Q: What is the starting design, and how does it sit?

A: It is a nanobody against a Streptomyces lysophospholipase of the alpha-beta hydrolase superfamily, possibly just one domain of it. All structures and binding outcomes here are predicted, not measured.

Q: The target sequence is: MTSGTLTTHDGTRIAHRDHHPTGRPTTTFLLLHGLAGHQGEWGTLAAQLSADGHRVVTYDARGHGVSTRTPATTTREAHVQDAIALIADLDWPP

The starting nanobody, numbered sequentially along its chain, is: EVQLVESGGGLVQAGGSLRLSCAASGFTESKLVFTWYRQAPGKEREWVAAIDDEDSPIYADSVKGRFTISRDNSKNTVYLQMNSLKPEDTAVYYCNVQEPNPNRLIIFYWGQGTQVTVSS

The two are predicted to dock like this:
Amino acid sequence: MTSGTLTTHDGTRIAHRDHHPTGRPTTTFLLLHGLAGHQGEWGTLAAQLSADGHRVVTYDARGHGVSTRTPATTTREAHVQDAIALIADLDWPP
Amino acid sequence: EVQLVESGGGLVQAGGSLRLSCAASGFTESKLVFTWYRQAPGKEREWVAAIDDEDSPIYADSVKGRFTISRDNSKNTVYLQMNSLKPEDTAVYYCNVQEPNPNRLIIFYWGQGTQVTVSS
Repeated sequence: MTSGTLTTHDGTRIAHRDHHPTGRPTTTFLLLHGLAGHQGEWGTLAAQLSADGHRVVTYDARGHGVSTRTPATTTREAHVQDAIALIADLDWPP
Repeated sequence: EVQLVESGGGLVQAGGSLRLSCAASGFTESKLVFTWYRQAPGKEREWVAAIDDEDSPIYADSVKGRFTISRDNSKNTVYLQMNSLKPEDTAVYYCNVQEPNPNRLIIFYWGQGTQVTVSS
């Protein structure tokens, strides 16, 4: 698991964790938390999915958790752009 | 099973045009978010253009005004019209699709990639 932050198009920082499986992943899940406000429940799910051979990336939505709490915008488009930018920022083996 | 098939890549001279297609099959959701990414040799993968579940397009600054993304929902197919191509646009272009999940799980899949080469 590696942790990081991504600064998006409007200066919003998106906190994330990247959980790699053993071997090559066949599926990558992007988990948006915010319902429980606690990373622990996602940690258990991420571990289970990673054991099943999936790569799992968890992140805090804009306005939540360790991400920027007062982003300039909270539109649906901004949330979509966050996911798109986060996916690009991840390491993808050739 | 889920499949993404990119097509339309090739060799083109600077200033030319290409149209990429990404056909998606095996998805249970009718409204998908499609994103085109590209990766040049020795560089990190970067996003290029996306079209969301409400057909709202988003473009990276480097391609605004030159590339157009569109979707045919009846075929679950997305297109990337690339005009005024530059040598800097040379890359493998990957289709990515996000399938929303009610449990806040976002599953996304990559296509195999299609090579675009722009000669000067």

Which parts meet?

A: CDR3 pairs with the target strand running from Thr27 to Leu32. Framework and CDR2 residues cover a target helix around Ile84 and Ile87, while the nanobody's Asp52, Asp53 and Glu54 form salt bridges with target Arg76.

Q: CDR3's Tyr109 grazes target Thr27. True or false: Y109Q strengthens predicted binding.

A: False; it weakens. No reliable pose emerges, and such a faint original contact doesn't explain why.

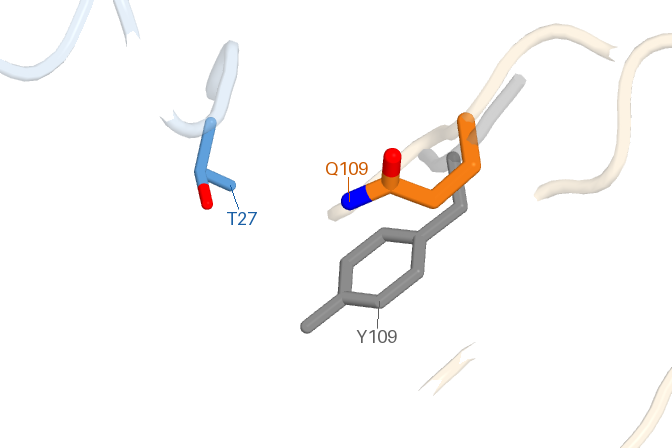
Y109Q beside target Thr27, with the old side chain gray, the new one orange and target residues blue. The close-ups each come from a single predicted structure, whose polar contacts are dashed; the discussion ignores those that don't recur across predictions.

Q: CDR2's Ile58 rests on target Glu77, Val80 and Gln81; CDR3's Arg104 hydrogen-bonds backbone to backbone with target Leu32 and touches Leu32 and Leu35. Is I58Q with R104V enhancing, neutral or detrimental?

A: Strongly detrimental to predicted affinity. The pose becomes uncertain, and neither mutation can be singled out.

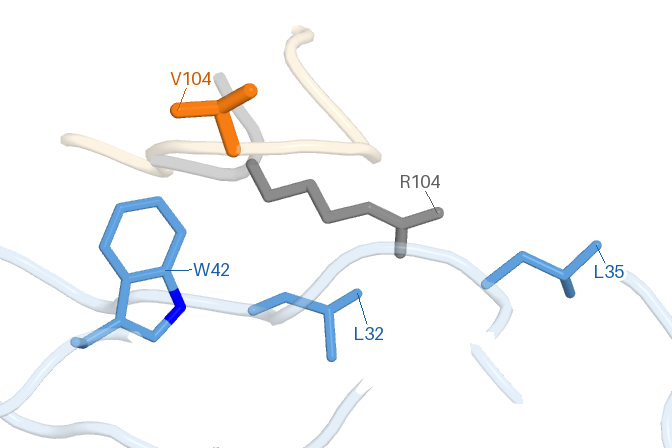
R104V with target Leu32, Leu35 and Trp42.

Q: CDR3's Phe108 bonds to the backbone of target Thr28 and packs against Thr28, Leu30, Ile87 and Trp92. Would F108M lose grip?

A: Yes, its predicted grip loosens, with no dependable pose. Flexible methionine may fill this hydrophobic site less firmly.

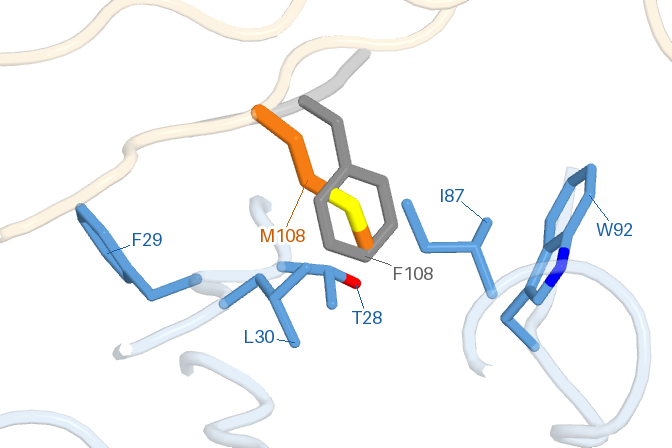
F108M among target Thr28, Phe29, Leu30, Ile87 and Trp92.

Q: Another mutant pairs I58L, at that helix contact, with N96K, where CDR3's Asn96 brushes target Ile87. Does predicted binding improve?

A: No, it gets much weaker, and the nanobody cannot be placed confidently. Lysine may suit the nonpolar surroundings poorly, but either mutation could be responsible.

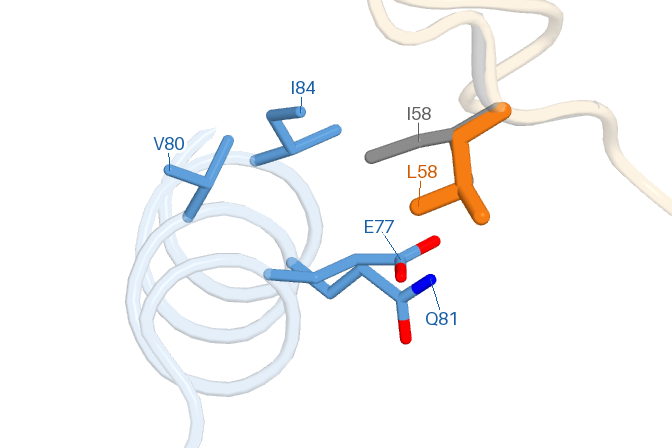
I58L laid onto the earlier design's pose, with target Glu77, Val80, Gln81 and Ile84.

Q: CDR2's Asp52 forms a salt bridge with target Arg76. How would you classify D52G?

A: Detrimental to predicted affinity. No pose is convincing, plausibly because glycine removes a charge that anchors the loop.

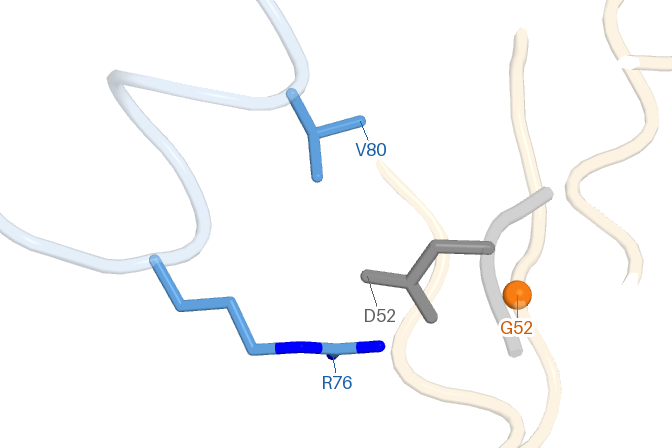
D52G near target Arg76 and Val80.

Q: CDR2's Ser56 has no steady target contact. Would S56Q loosen the grip?

A: No, the modelled grip stays about the same. Glutamine only skims target Arg76, apparently adding little. The starting design remains the current lead.

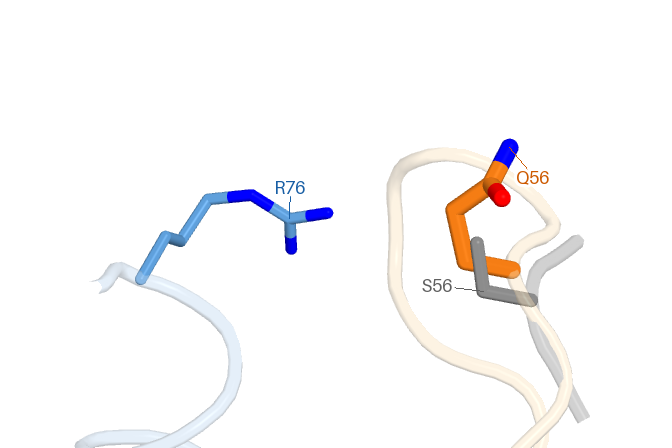
S56Q near target Arg76.

Q: Back at Phe108, which touches both the target strand and helix, true or false: F108L strengthens predicted binding.

A: True, and this becomes the current lead. Leucine keeps the backbone bond and the packing on target Thr28, Ile87 and Trp92, though not Leu30; the nanobody's Glu54 also eases off target Arg76. A compact, branched side chain may fit better than phenylalanine or methionine.

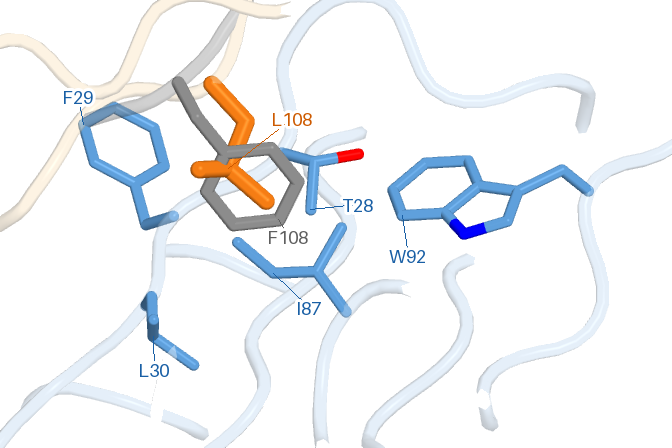
F108L among target Thr28, Phe29, Leu30, Ile87 and Trp92.

Q: CDR2's Glu54 now only grazes target Arg76. Is E54N enhancing, neutral or detrimental?

A: Enhancing, in the prediction, so the current lead carries E54N and F108L. Asparagine touches Arg76 just as lightly. The charge seems dispensable here, but the contacts don't explain the gain.

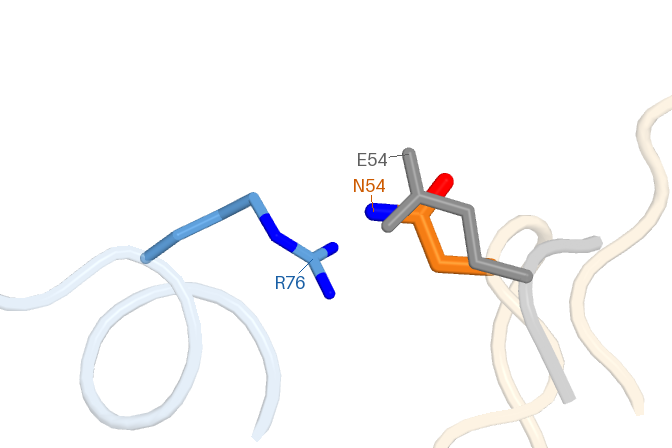
E54N beside target Arg76.

Q: Asp52 pairs with target Arg76, and CDR3's Leu105 lies against target Phe29 and Leu31. Would D52E with L105Y lose grip?

A: Yes, the predicted grip loosens greatly. Glu52 keeps the salt bridge and reaches target Val80, while Tyr105 adds target Leu45. However, the nanobody's Asp53 loses its bridge to Arg76, perhaps displaced by the longer neighbour. This mutant cannot separate the two effects.

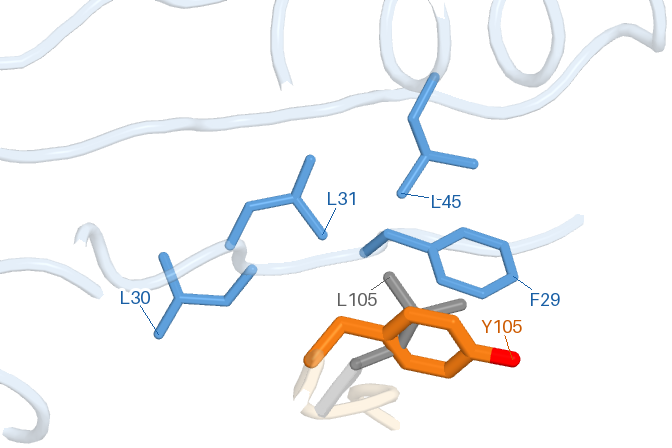
L105Y with target Phe29, Leu30, Leu31 and Leu45.

Q: CDR3's Ile106 packs against target Leu30 and bonds to its backbone. Does I106Y strengthen predicted binding?

A: No, it becomes far weaker, with no trustworthy pose. Isoleucine favors strand geometry, and the larger ring may disturb the pairing.

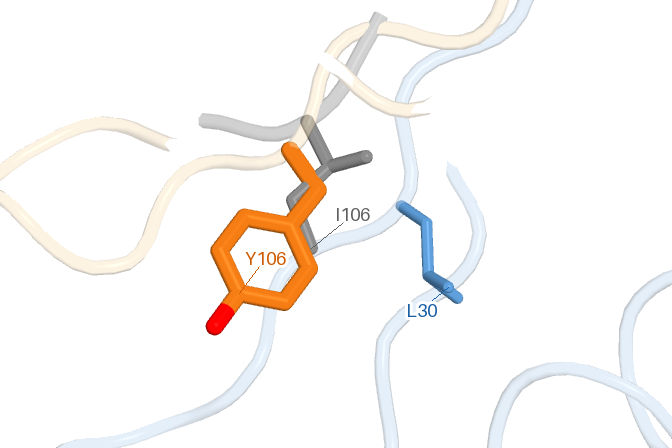
I106Y beside target Leu30.

Q: How does D52W rate, replacing that salt-bridge partner of target Arg76?

A: Strongly detrimental in the model. Tryptophan lies against target Glu77 and Val80, and the nanobody's Leu108 gains target Leu30, but this packing apparently cannot replace the charge pair.

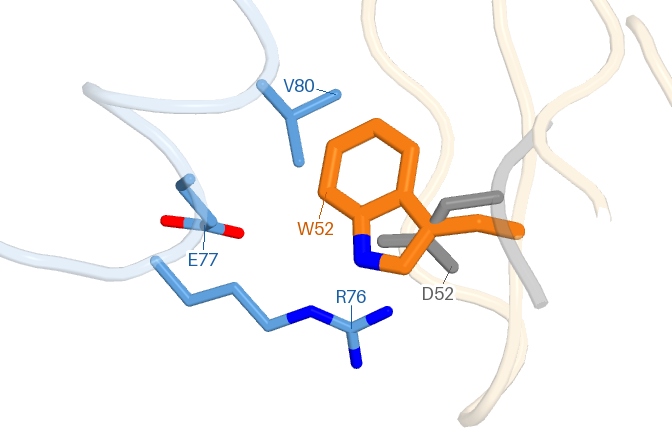
D52W with target Arg76, Glu77 and Val80.

Q: Would L105Y alone, at the contact with target Phe29 and Leu31, lose grip?

A: Yes, the predicted grip loosens. Tyrosine keeps both contacts, so the cause is unclear. The drop is smaller than with D52E present, suggesting that glutamate added a cost.

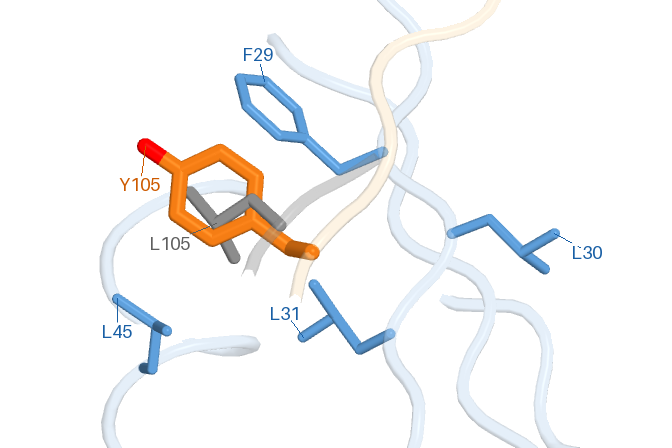
L105Y alone, with target Phe29, Leu30, Leu31 and Leu45.

Q: True or false: I106P, at the backbone pairing with target Leu30, improves predicted binding.

A: False; it falls sharply and the pose is unresolved. Proline lacks a backbone NH and fits strands poorly, so it probably disrupts the pairing.

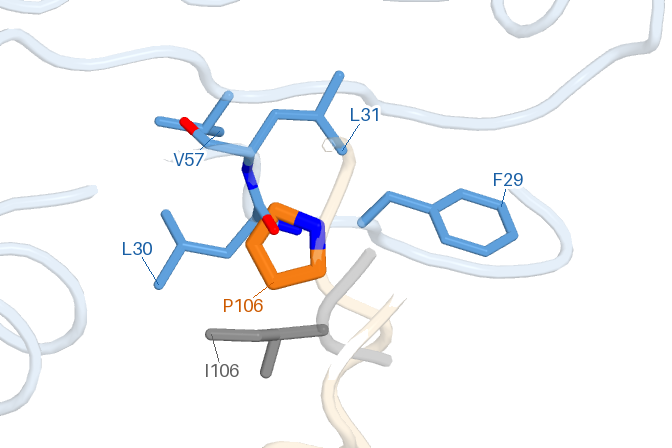
I106P laid onto the earlier design's pose, with target Phe29, Leu30, Leu31 and Val57.

Q: Asn96 makes only glancing contact with target Ile87. How would you classify N96T?

A: Strongly detrimental to predicted affinity, leaving no credible pose. That slight contact doesn't account for it; asparagine may help support CDR3.

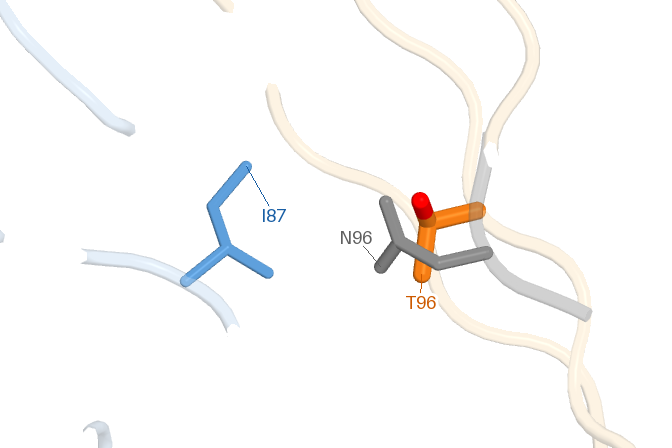
N96T near target Ile87.

Q: CDR2's Ala50 sits against target Ile84. Would A50L lose grip?

A: Yes, the predicted grip loosens greatly, and placement becomes uncertain. There is probably no room for leucine against the helix.

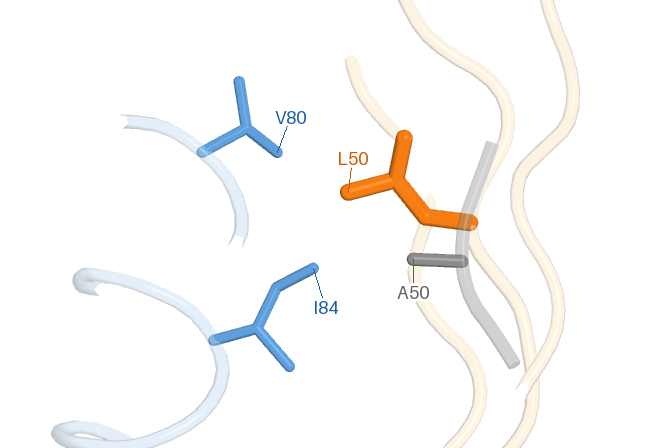
A50L with target Val80 and Ile84.

Q: In the current lead, Ile58 packs only against target Gln81, and CDR3's Asn101 has no steady contact. Does I58Y with N101L strengthen predicted binding?

A: Yes, and both join the current lead. Tyr58 spans target Glu77, Val80 and Gln81, Leu101 brushes target Phe29, and the nanobody's Leu105 gains target Leu45. Broader hydrophobic coverage may help, though neither mutation can be credited alone.

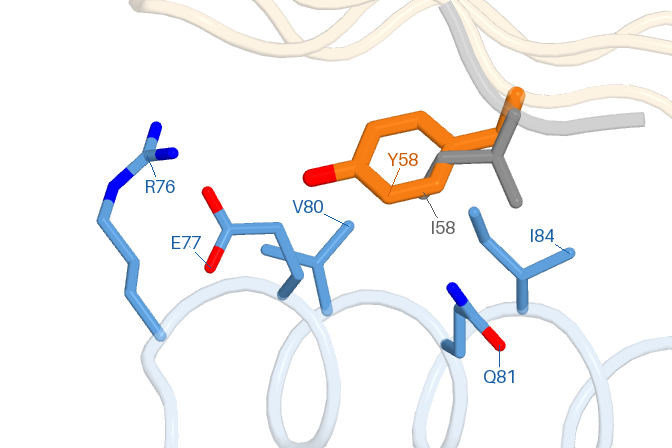
I58Y with target Arg76, Glu77, Val80, Gln81 and Ile84.

Q: CDR3's Ile107 rests on target Phe29. Is I107M enhancing, neutral or detrimental?

A: Detrimental to computed affinity. Methionine adds target Thr27, the nanobody's Leu101 settles onto Phe29, and its Arg45 bonds to the backbone of target Leu90. Losing isoleucine's strand preference may outweigh these additions.

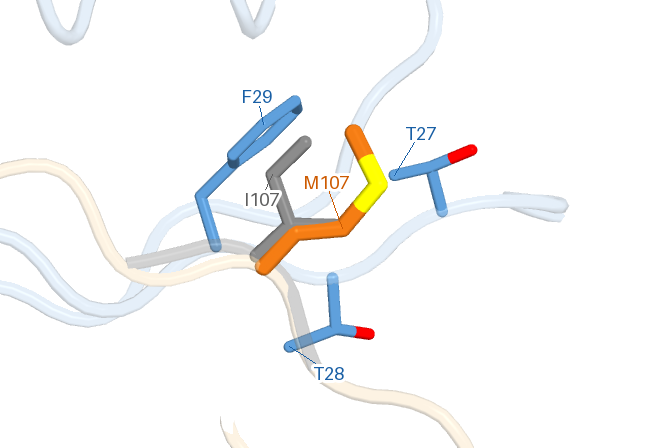
I107M with target Thr27, Thr28 and Phe29.

Q: Arg104 now touches target Leu35 and keeps its backbone bond to Leu32. Would R104G lose grip?

A: Yes, the modelled grip loosens. Both contacts go, and glycine merely skims target Leu30 and Leu31. Its flexibility may fray the strand's end.

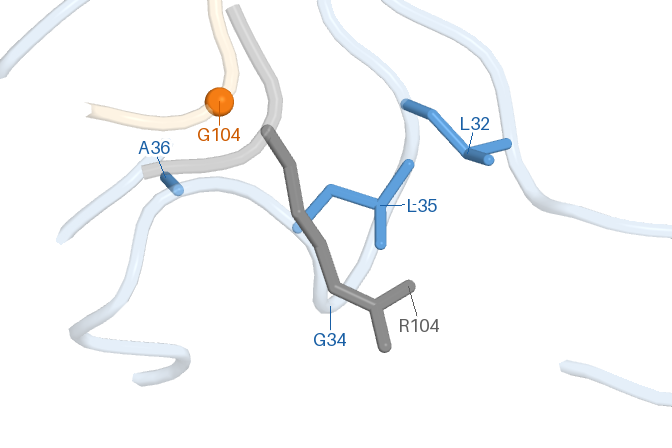
R104G with target Leu32, Gly34, Leu35 and Ala36.

Q: True or false: D52L, at the salt bridge to target Arg76, strengthens predicted binding.

A: False; it is far weaker. Leucine touches target Glu77 and Val80, but the bridge disappears, and the nanobody's Ala50, Asn54 and Tyr58 lose contact with target Ile84, Arg76 and Val80, respectively. Aspartate's charge and short reach both seem to matter.

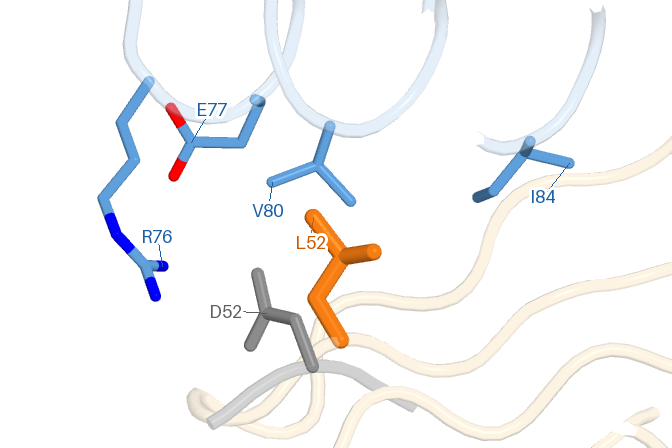
D52L with target Arg76, Glu77, Val80 and Ile84.

Q: Which design is best overall?

A: The one carrying E54N, I58Y, N101L and F108L. Its predicted binding is far better than the starting design's, with a confidently modelled interface.

Its sequence is: EVQLVESGGGLVQAGGSLRLSCAASGFTESKLVFTWYRQAPGKEREWVAAIDDNDSPYYADSVKGRFTISRDNSKNTVYLQMNSLKPEDTAVYYCNVQEPLPNRLIILYWGQGTQVTVSS

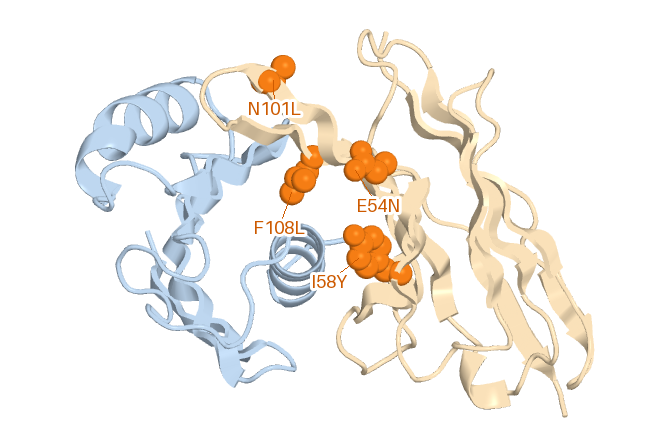
The final complex, with the target pale blue, the nanobody pale orange and side chains that differ from the start as orange spheres.

Q: What does this target want from a binder?

A: The predictions favor a CDR3 strand whose positions 104, 106 and 108 pair with the backbone of target Leu32, Leu30 and Thr28. They prefer branched hydrophobic side chains along it (Leu105, Ile106, Ile107 and Leu108), with Arg104 at its end.

At target Arg76, they favor the nanobody's short, acidic Asp52 and Asp53, with neutral Asn54 alongside. Against the helix, they favor small Ala50 and, at least together with Leu101, aromatic Tyr58. Framework Tyr37, Arg45, Trp47 and Trp110, never varied, cover target Ile84, Ile87, Ala88 and Trp92.

They argue against glycine, proline, tyrosine or methionine where tried in the pairing strand, bulk at nanobody position 50, and replacing its Asp52. Its Asn96 and Tyr109 are also best kept despite their faint contacts. Extra contacts alone do not ensure better predicted binding.